# Side-chain edits to a minibinder against a putative restriction endonuclease

The site posed a problem of mixed chemistry: a binder had to cover leucine, isoleucine, valine and alanine side chains spread over helix, strand and loop, while accommodating the hydroxyl and acidic groups among them. The target was a putative restriction endonuclease domain-containing protein from Bacteroidota, possibly a single domain of it, and the binder was a helical miniprotein of 63 residues.

Target sequence: MATQTLTSLADYFSLLHQSGTKLEYNAGEIVAMAGAQPAHNIIISNVTYRLMDCLMQKGCVLFNSDQLIKIEDCDKYTFPDLVIVCGKPVYEKNAYGLNALLNPEIIVEVLSESTASYDRTEKFDCYRTLPSFREYILISSDKKRVDVHKKLNESEWLTHIYTGKEEYVAIDDCAILLENLYYAVDFPTP

Starting binder: LKEEIKRLIKRFFELIREKGNYQYTLNTYRNAKKVMKDDKLFIILLKVFIKQLEKEEEEQRRR

This is the structural model for those sequences.
Amino acid sequence: MATQTLTSLADYFSLLHQSGTKLEYNAGEIVAMAGAQPAHNIIISNVTYRLMDCLMQKGCVLFNSDQLIKIEDCDKYTFPDLVIVCGKPVYEKNAYGLNALLNPEIIVEVLSESTASYDRTEKFDCYRTLPSFREYILISSDKKRVDVHKKLNESEWLTHIYTGKEEYVAIDDCAILLENLYYAVDFPTP
Amino acid sequence: LKEEIKRLIKRFFELIREKGNYQYTLNTYRNAKKVMKDDKLFIILLKVFIKQLEKEEEEQRRR
């Protein structure tokens, strides 16, 4: 069987630098990121706004989707929708001066139809290899649903699923009314 | 390298012609074409775009 062409990490960094395009790396495979839809973009803005004051009071830093992270155990470089670090951020700089964050603590992903399965399974498995990683938030963009996964210890994770309009979603104990996450969001019909 | 680039561009446009909502992908391609100077890397990028479009076409057929 013919195999797909694998790209070196050096070529990935060169391509990322020269193209100005957000590209992810997965063990020799380069993946283009699809353009975000309005629902995705509005949700990100809502989450950012509702979290910022609480996170700042706790000394946390919130990174937008332009912050590259490195997941060494998966040989992966990815751009999550939101990343939160409450300790001191640690970076690794590549040959072109781009900083990849090494210690994400909380990752927020807004699910699209094409990425939902991957974000719920393989991507989560990779994030869990990071010692700093302790919360994973999956925000649906086609209905009002938020999945929050919290690390309890090295072998246990607690999942809360939020669907009620009067429920408060906890992200690092910062409470956000579910309805406010979806402010001005129009859902596509199935 | 120039002939491979021509072939890949032709394939890319065949795929986006069949796609209903392709404007973001086309704009991303146009921006990359404007700034890319290395033919080898541009070939890699074109292959990445084509692979993504082929994946999306296959997913759409499963519906």

Every structure and outcome here was computed, with each edit judged from a predicted complex and nothing measured. Each candidate was built on and compared with the working design, the best sequence up to that point.

## 1. Lys40 to Arg and Gln52 to Phe

In the binder's third helix, Lys40 formed a salt bridge with target Asp11, and Gln52 grazed target Val31 and Ala32. Predicted affinity rose, and both edits entered the working design. Arg40 kept the salt bridge, while Phe52 lay against target Ala32 and Ala34. An aromatic ring plausibly covered these small nonpolar residues better than an amide, though the two edits were not tested apart.

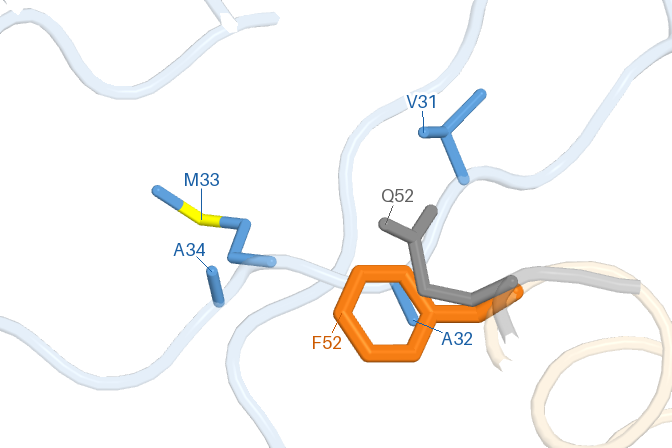
Gln52 to Phe beside target Val31 through Ala34, with the old side chain gray, the new one orange and target residues blue. In every panel, a dashed line is a polar contact in that particular model; the text counts only contacts that most of the models share.

## 2. Met36 to Thr and Phe52 to Trp

Met36, in a binder loop, rested on target Leu15 and Ser19, and Phe52 covered target Ala32 and Ala34. The modelled interface deteriorated sharply, and the candidate was dropped. Trp52 reached the same alanines, but Thr36 had no lasting contact. Binder Tyr24 and Thr28 lost their packing, while Leu41 and Ile44 gained some. Threonine may have been too short, or tryptophan may have displaced its neighbours.

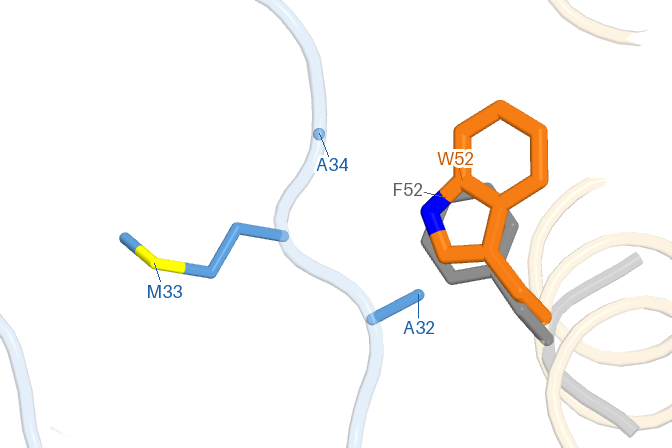
Phe52 to Trp, with target Ala32, Met33 and Ala34.

## 3. Ile44 to Gln and Lys51 to His

On the third helix, Ile44 lightly brushed target Thr7, Asp11, Leu15 and Ile30, and Lys51 paired with target Glu29. A large predicted loss followed, and neither edit was kept. The binder could not be placed reliably, so no new contacts could be read. Added polarity near nonpolar residues and removal of a positive charge were both possible causes.

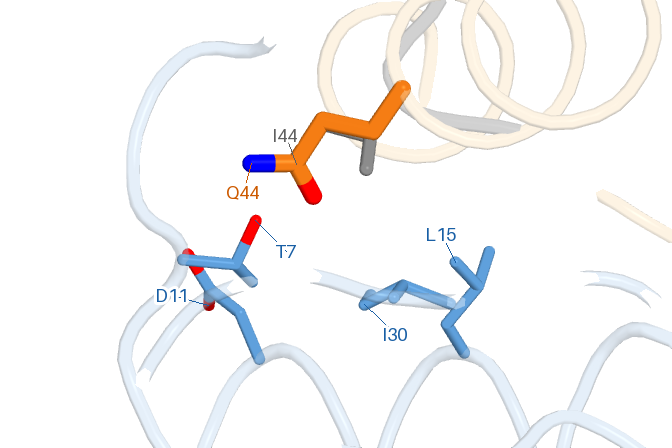
Ile44 to Gln, with target Thr7, Asp11, Leu15 and Ile30.

## 4. Ala32 to Glu and Arg63 to Gln

The binder's own Ala32, in its second helix, just reached target Ser19 and Thr21, while its terminal Arg63 made a salt bridge with target Glu113. Predicted affinity fell steeply, and the working design stood.

Glu32 hydrogen-bonded to target Ser19, Thr21 and the Gly20 backbone, but Gln63 only skimmed Glu113. Binder Tyr24, Val35 and Phe49 lost packing contacts as Ile44 gained some. The new hydrogen bonds may not have repaid the cost of fitting a charge into a small space, and the missing salt bridge could also have contributed.

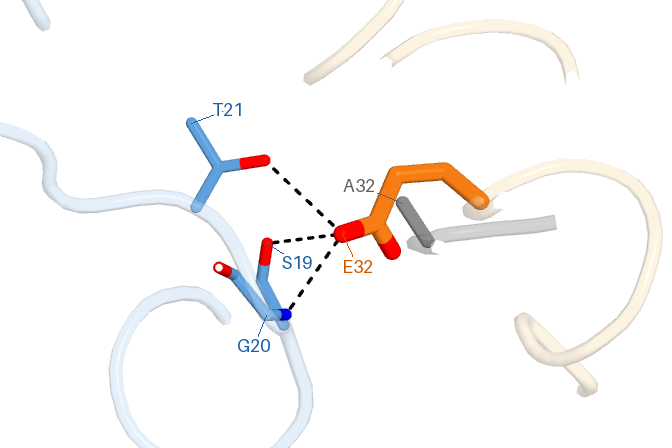
Binder Ala32 to Glu, with target Ser19, Gly20 and Thr21.

## 5. Leu41 to Trp

Leu41, early in the third helix, sat against Asp11 and Ser14 on a target helix. This single edit brought a large predicted loss and was discarded. The prediction offered no dependable placement of the binder. The bulky indole probably could not fit where the two helices met.

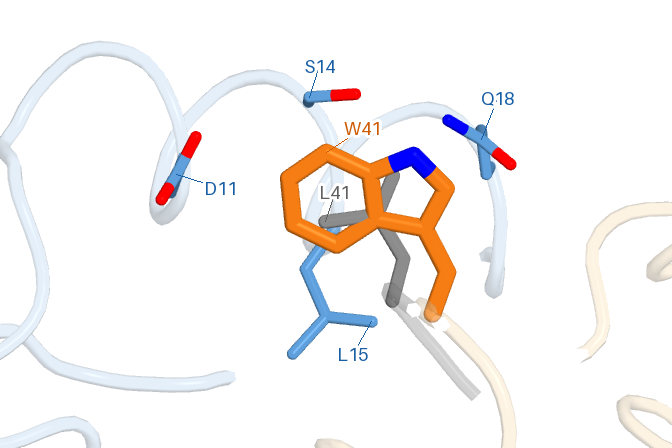
Leu41 to Trp, with target Asp11, Ser14, Leu15 and Gln18.

## 6. Thr28 to Asn

Thr28, in the second helix, leaned on target Thr21. The modelled interface improved, and Asn28 was carried forward. It preserved that contact, and nearby binder Asn31 gained a hydrogen bond to the backbone of target Ser19. The benefit may have been indirect, with removal of a beta-branched side chain letting the helix settle against the target.

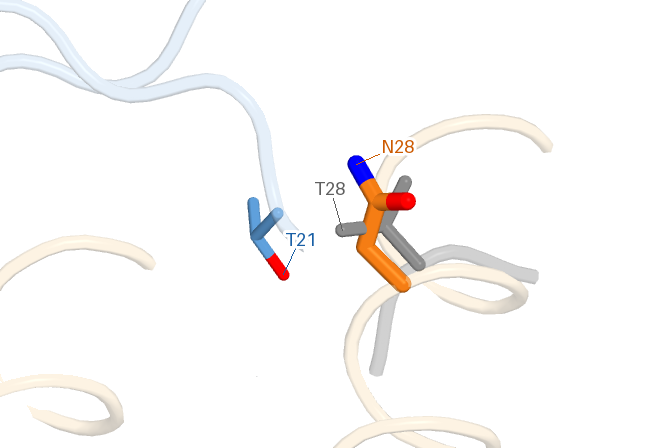
Thr28 to Asn beside target Thr21.

## 7. Glu57 to Ile

Glu57 lay on the third helix without a persistent target contact. Predicted affinity was essentially unchanged, and the edit was not adopted here. Ile57 found no partner either, consistent with a position outside the interface. The salt bridge from binder Arg63 to target Glu113 disappeared at no evident cost.

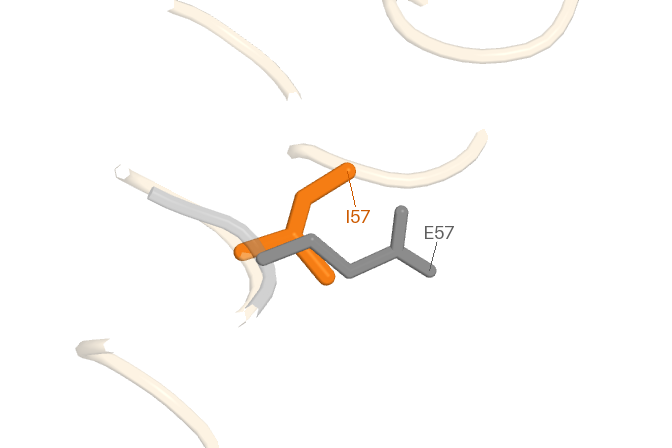
Glu57 to Ile, with no target residue near enough to draw.

## 8. Ile44 to Glu and Val48 to Met

Ile44 touched target Leu15, and Val48, a helical turn away, nestled against target Ile30, Val31 and Ala32. There was neither a predicted gain nor a loss, so the working design was retained. The binder adopted a different pose, with Met48 on target Asp11, Leu15 and Ile30, and Glu44 scarcely reaching Leu15. Flexible methionine may have taken over the packing that isoleucine had supplied.

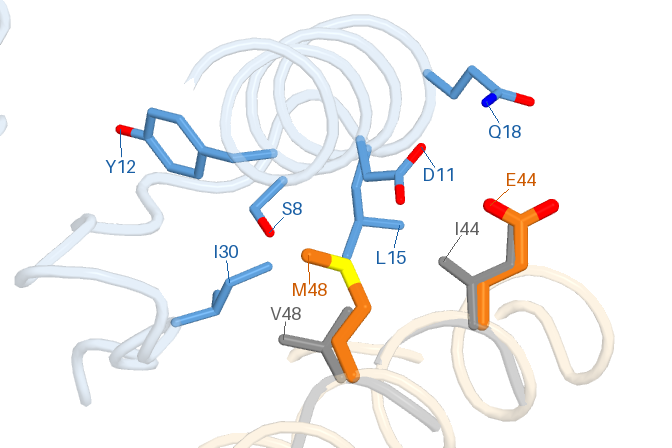
Val48 to Met and Ile44 to Glu, with the old binder laid onto the new pose near target residues including Asp11, Leu15 and Ile30.

## 9. Lys47 to Arg

Lys47, on the third helix, had no regular partner on the target. Predicted affinity held level, and lysine stayed. Arg47 was likewise unengaged, so exchanging one positive side chain for another probably mattered little.

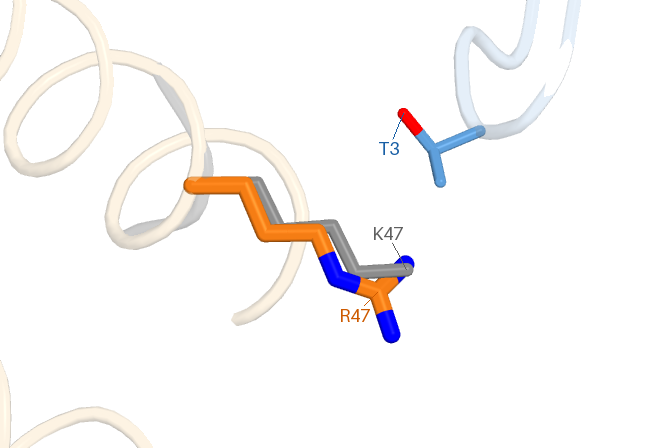
Lys47 to Arg near target Thr3.

## 10. Tyr24 to Trp and Lys51 to Leu

Tyr24, in the second helix, covered Ala34 and Gly35 in a target loop, and Lys51 formed its salt bridge with target Glu29. The modelled interface deteriorated, and both edits were set aside. Trp24 held the same loop residues, while Leu51 traded the salt bridge for contact with target Ala2. Losing the charge pair was a plausible cause, although the larger ring could not be excluded.

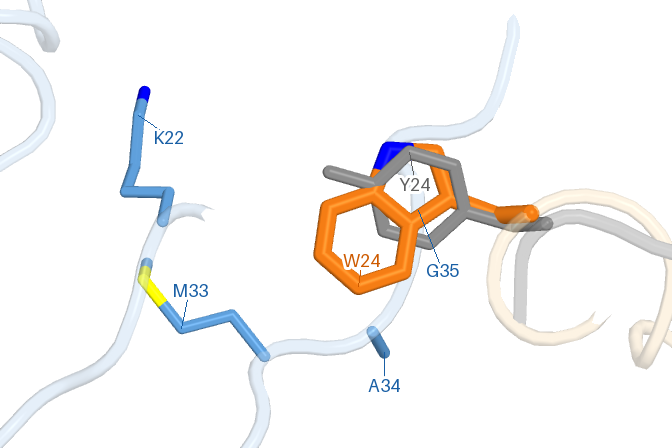
Tyr24 to Trp, with target Lys22, Met33, Ala34 and Gly35.

## 11. Tyr24 to Phe and Phe52 to Gln

These binder rings shared one target loop, Tyr24 over Ala34 and Gly35, and Phe52 over Ala32, Met33 and Ala34. The result was a predicted loss, and the candidate was rejected. Phe24 added contact with Met33, but Gln52 retained only Ala32, and binder Asn31 lost its hydrogen bond. Together with candidate 1, this suggested that phenylalanine suited position 52, though neither comparison isolated it.

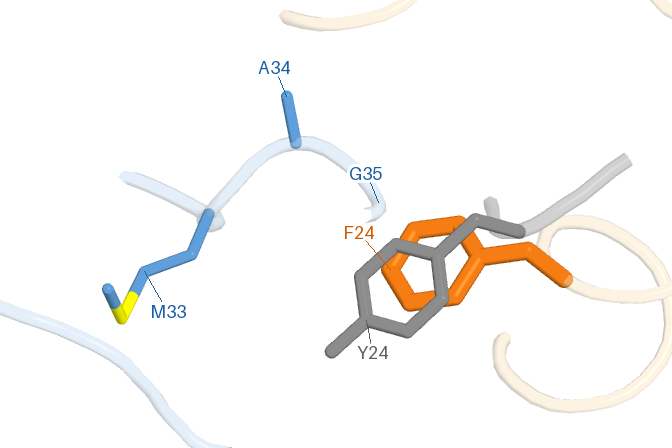
Tyr24 to Phe, with target Met33, Ala34 and Gly35.

## 12. Glu59 to Tyr

Glu59, late in the third helix, made glancing contact with target Ser114. Predicted affinity stayed about the same, and the edit was left out. Tyr59 lay against target Glu113 and Ser114 and hydrogen-bonded to Glu113. Contacts on this polar loop may have been worth little more than the interactions with water that they replaced.

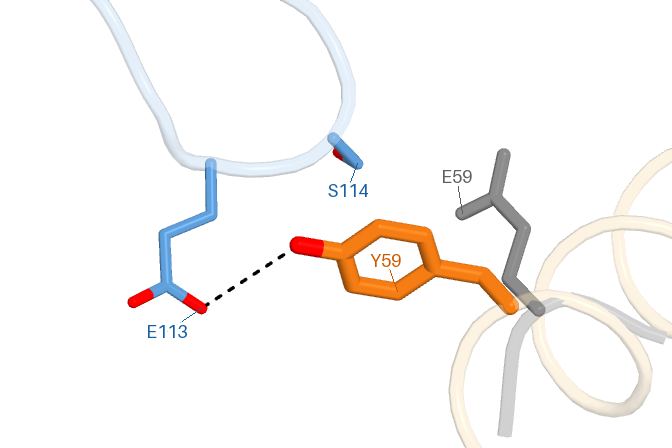
Glu59 to Tyr, with target Glu113 and Ser114.

## 13. Tyr22 to Asp and Glu57 to Ile

Neither Tyr22, in the loop before the second helix, nor Glu57 consistently touched the target. The pair gave a predicted gain, and both joined the working design. The new residues also stayed clear of the target, so contacts did not explain the result. Since Ile57 alone had been neutral, Asp22 or the combination was implicated. Aspartate can stabilize the start of a helix, but that remained conjecture here.

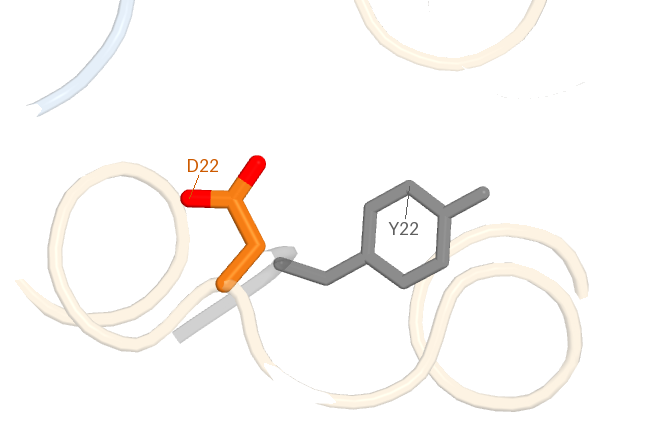
Tyr22 to Asp, with no target residue close enough to show.

## 14. Leu41 to Val and Glu59 to Asn

Leu41 pressed against target Asp11 and Ser14, whereas Glu59 hardly met target Ser114. Predicted affinity fell, and neither edit was retained. Val41 contacted target Leu15 instead, and Asn59 remained marginal. Binder Ile44 gained packing, while Val35 parted from target Ser19. The shorter, branched valine may have altered how the helices met, although its effect was not separated from that of Asn59.

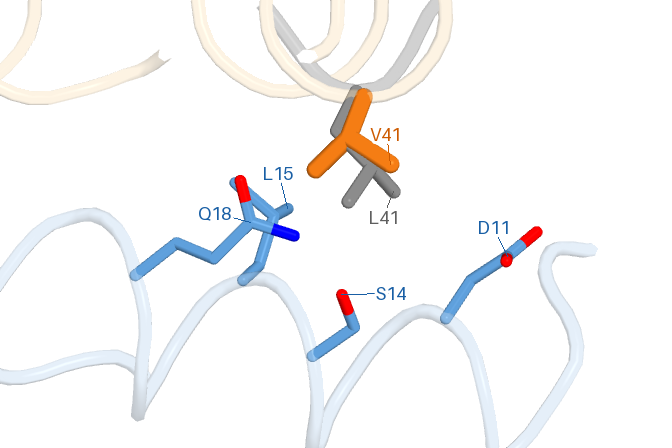
Leu41 to Val, with target Asp11, Ser14, Leu15 and Gln18.

## 15. Val48 to Asp

Val48 occupied the nonpolar patch formed by target Ile30, Val31 and Ala32. The predicted loss was large, and valine stayed. Asp48 still touched Ile30 and Ala32 and hydrogen-bonded to the latter's backbone. Target Leu15 lost contact with binder Leu45 and met Leu41 and Ile44 instead. Stripping water from a carboxylate probably cost much more than the hydrogen bond returned.

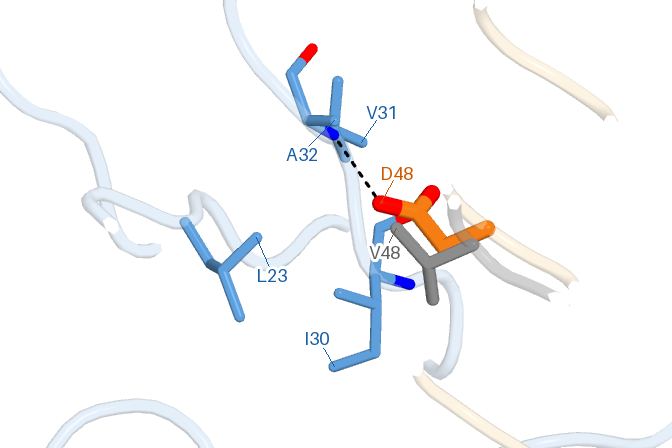
Val48 to Asp, with target Leu23, Ile30, Val31 and Ala32.

## 16. Met36 to Tyr

From its loop, Met36 reached across target Leu15, Gln18 and Ser19. The modelled interface deteriorated severely, and the edit was abandoned. No trustworthy arrangement of the complex emerged. A rigid ring may have been unable to follow the target helix as methionine did, and a need for both reach and flexibility would also fit the threonine in candidate 2.

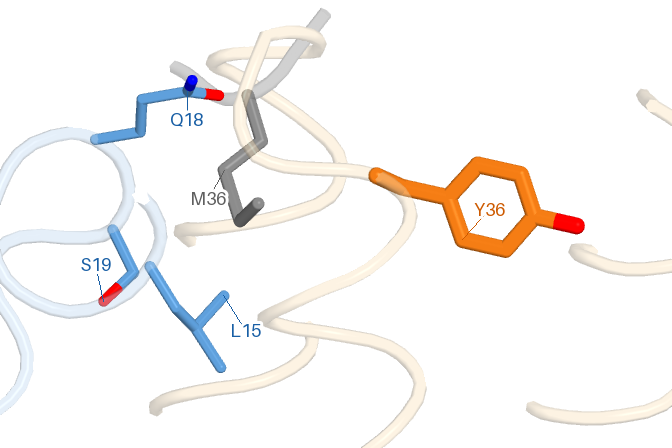
Met36 to Tyr, with the variant laid onto the earlier design's pose beside target Leu15, Gln18 and Ser19.

## 17. Arg63 to Asn

Arg63 lay along target Glu113 and formed a salt bridge with it. Predicted affinity barely moved, and arginine was kept. Asn63 hydrogen-bonded to Glu113, and binder Val35 lost contact with target Ser19. The terminal salt bridge thus appeared dispensable, making Glu32 the likelier source of the loss in candidate 4.

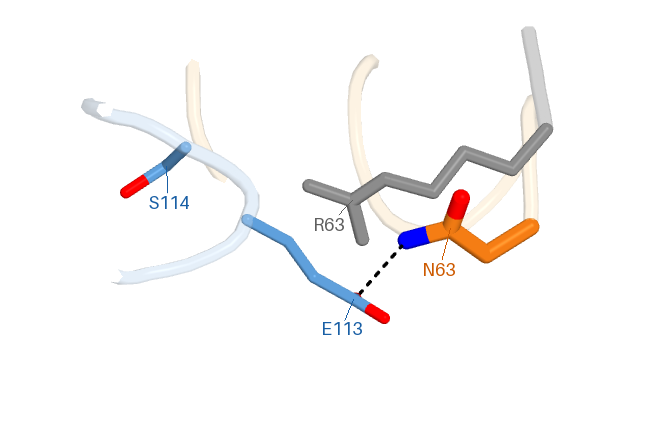
Arg63 to Asn, with target Glu113 and Ser114.

## The resulting design and the target's preferences

Candidate 13 was the best overall: LKEEIKRLIKRFFELIREKGNDQYTLNNYRNAKKVMKDDRLFIILLKVFIKFLEKEIEEQRRR

It carried Tyr22 to Asp, Thr28 to Asn, Lys40 to Arg, Gln52 to Phe and Glu57 to Ile. Its predicted gain over the start was large, and its interface was modelled with confidence.

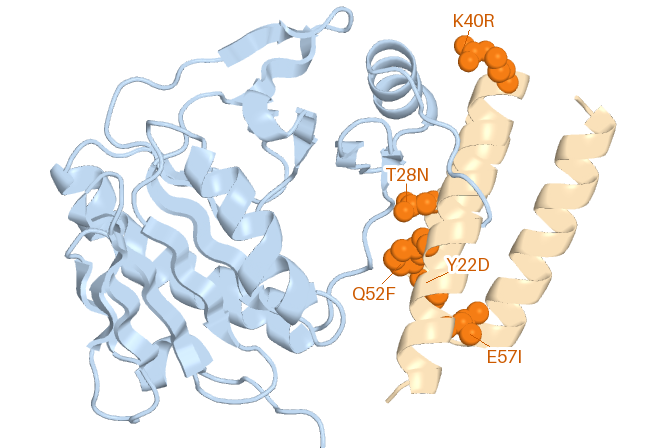
The whole final complex, with the target pale blue, the binder pale orange and side chains that differ from the start as orange spheres.

The predictions favored a nonpolar centre of moderately sized side chains: binder Met36 on target Leu15, Gln18 and Ser19, Leu41 on Asp11 and Ser14, and Val48 on Ile30 through Ala32. Binder Leu45 and Phe49 added packing but were never varied. Aromatic Tyr24 and Phe52 covered the target loop from Ala32 to Gly35, although the evidence for them came from paired edits.

Around that centre, the predictions favored Asn28, accompanied by a hydrogen bond from binder Asn31 to the target backbone. The best design also set positive Arg40 and Lys51 opposite target Asp11 and Glu29, and carried Asp22 with Ile57 away from the interface. Contacts near target Glu113 made little difference.

The clearest things to avoid were large rings at binder positions 36 and 41 and a carboxylate at 48, and probably also at 32. In these models, new hydrogen bonds did not make up for a charge placed where a small nonpolar side chain had fitted.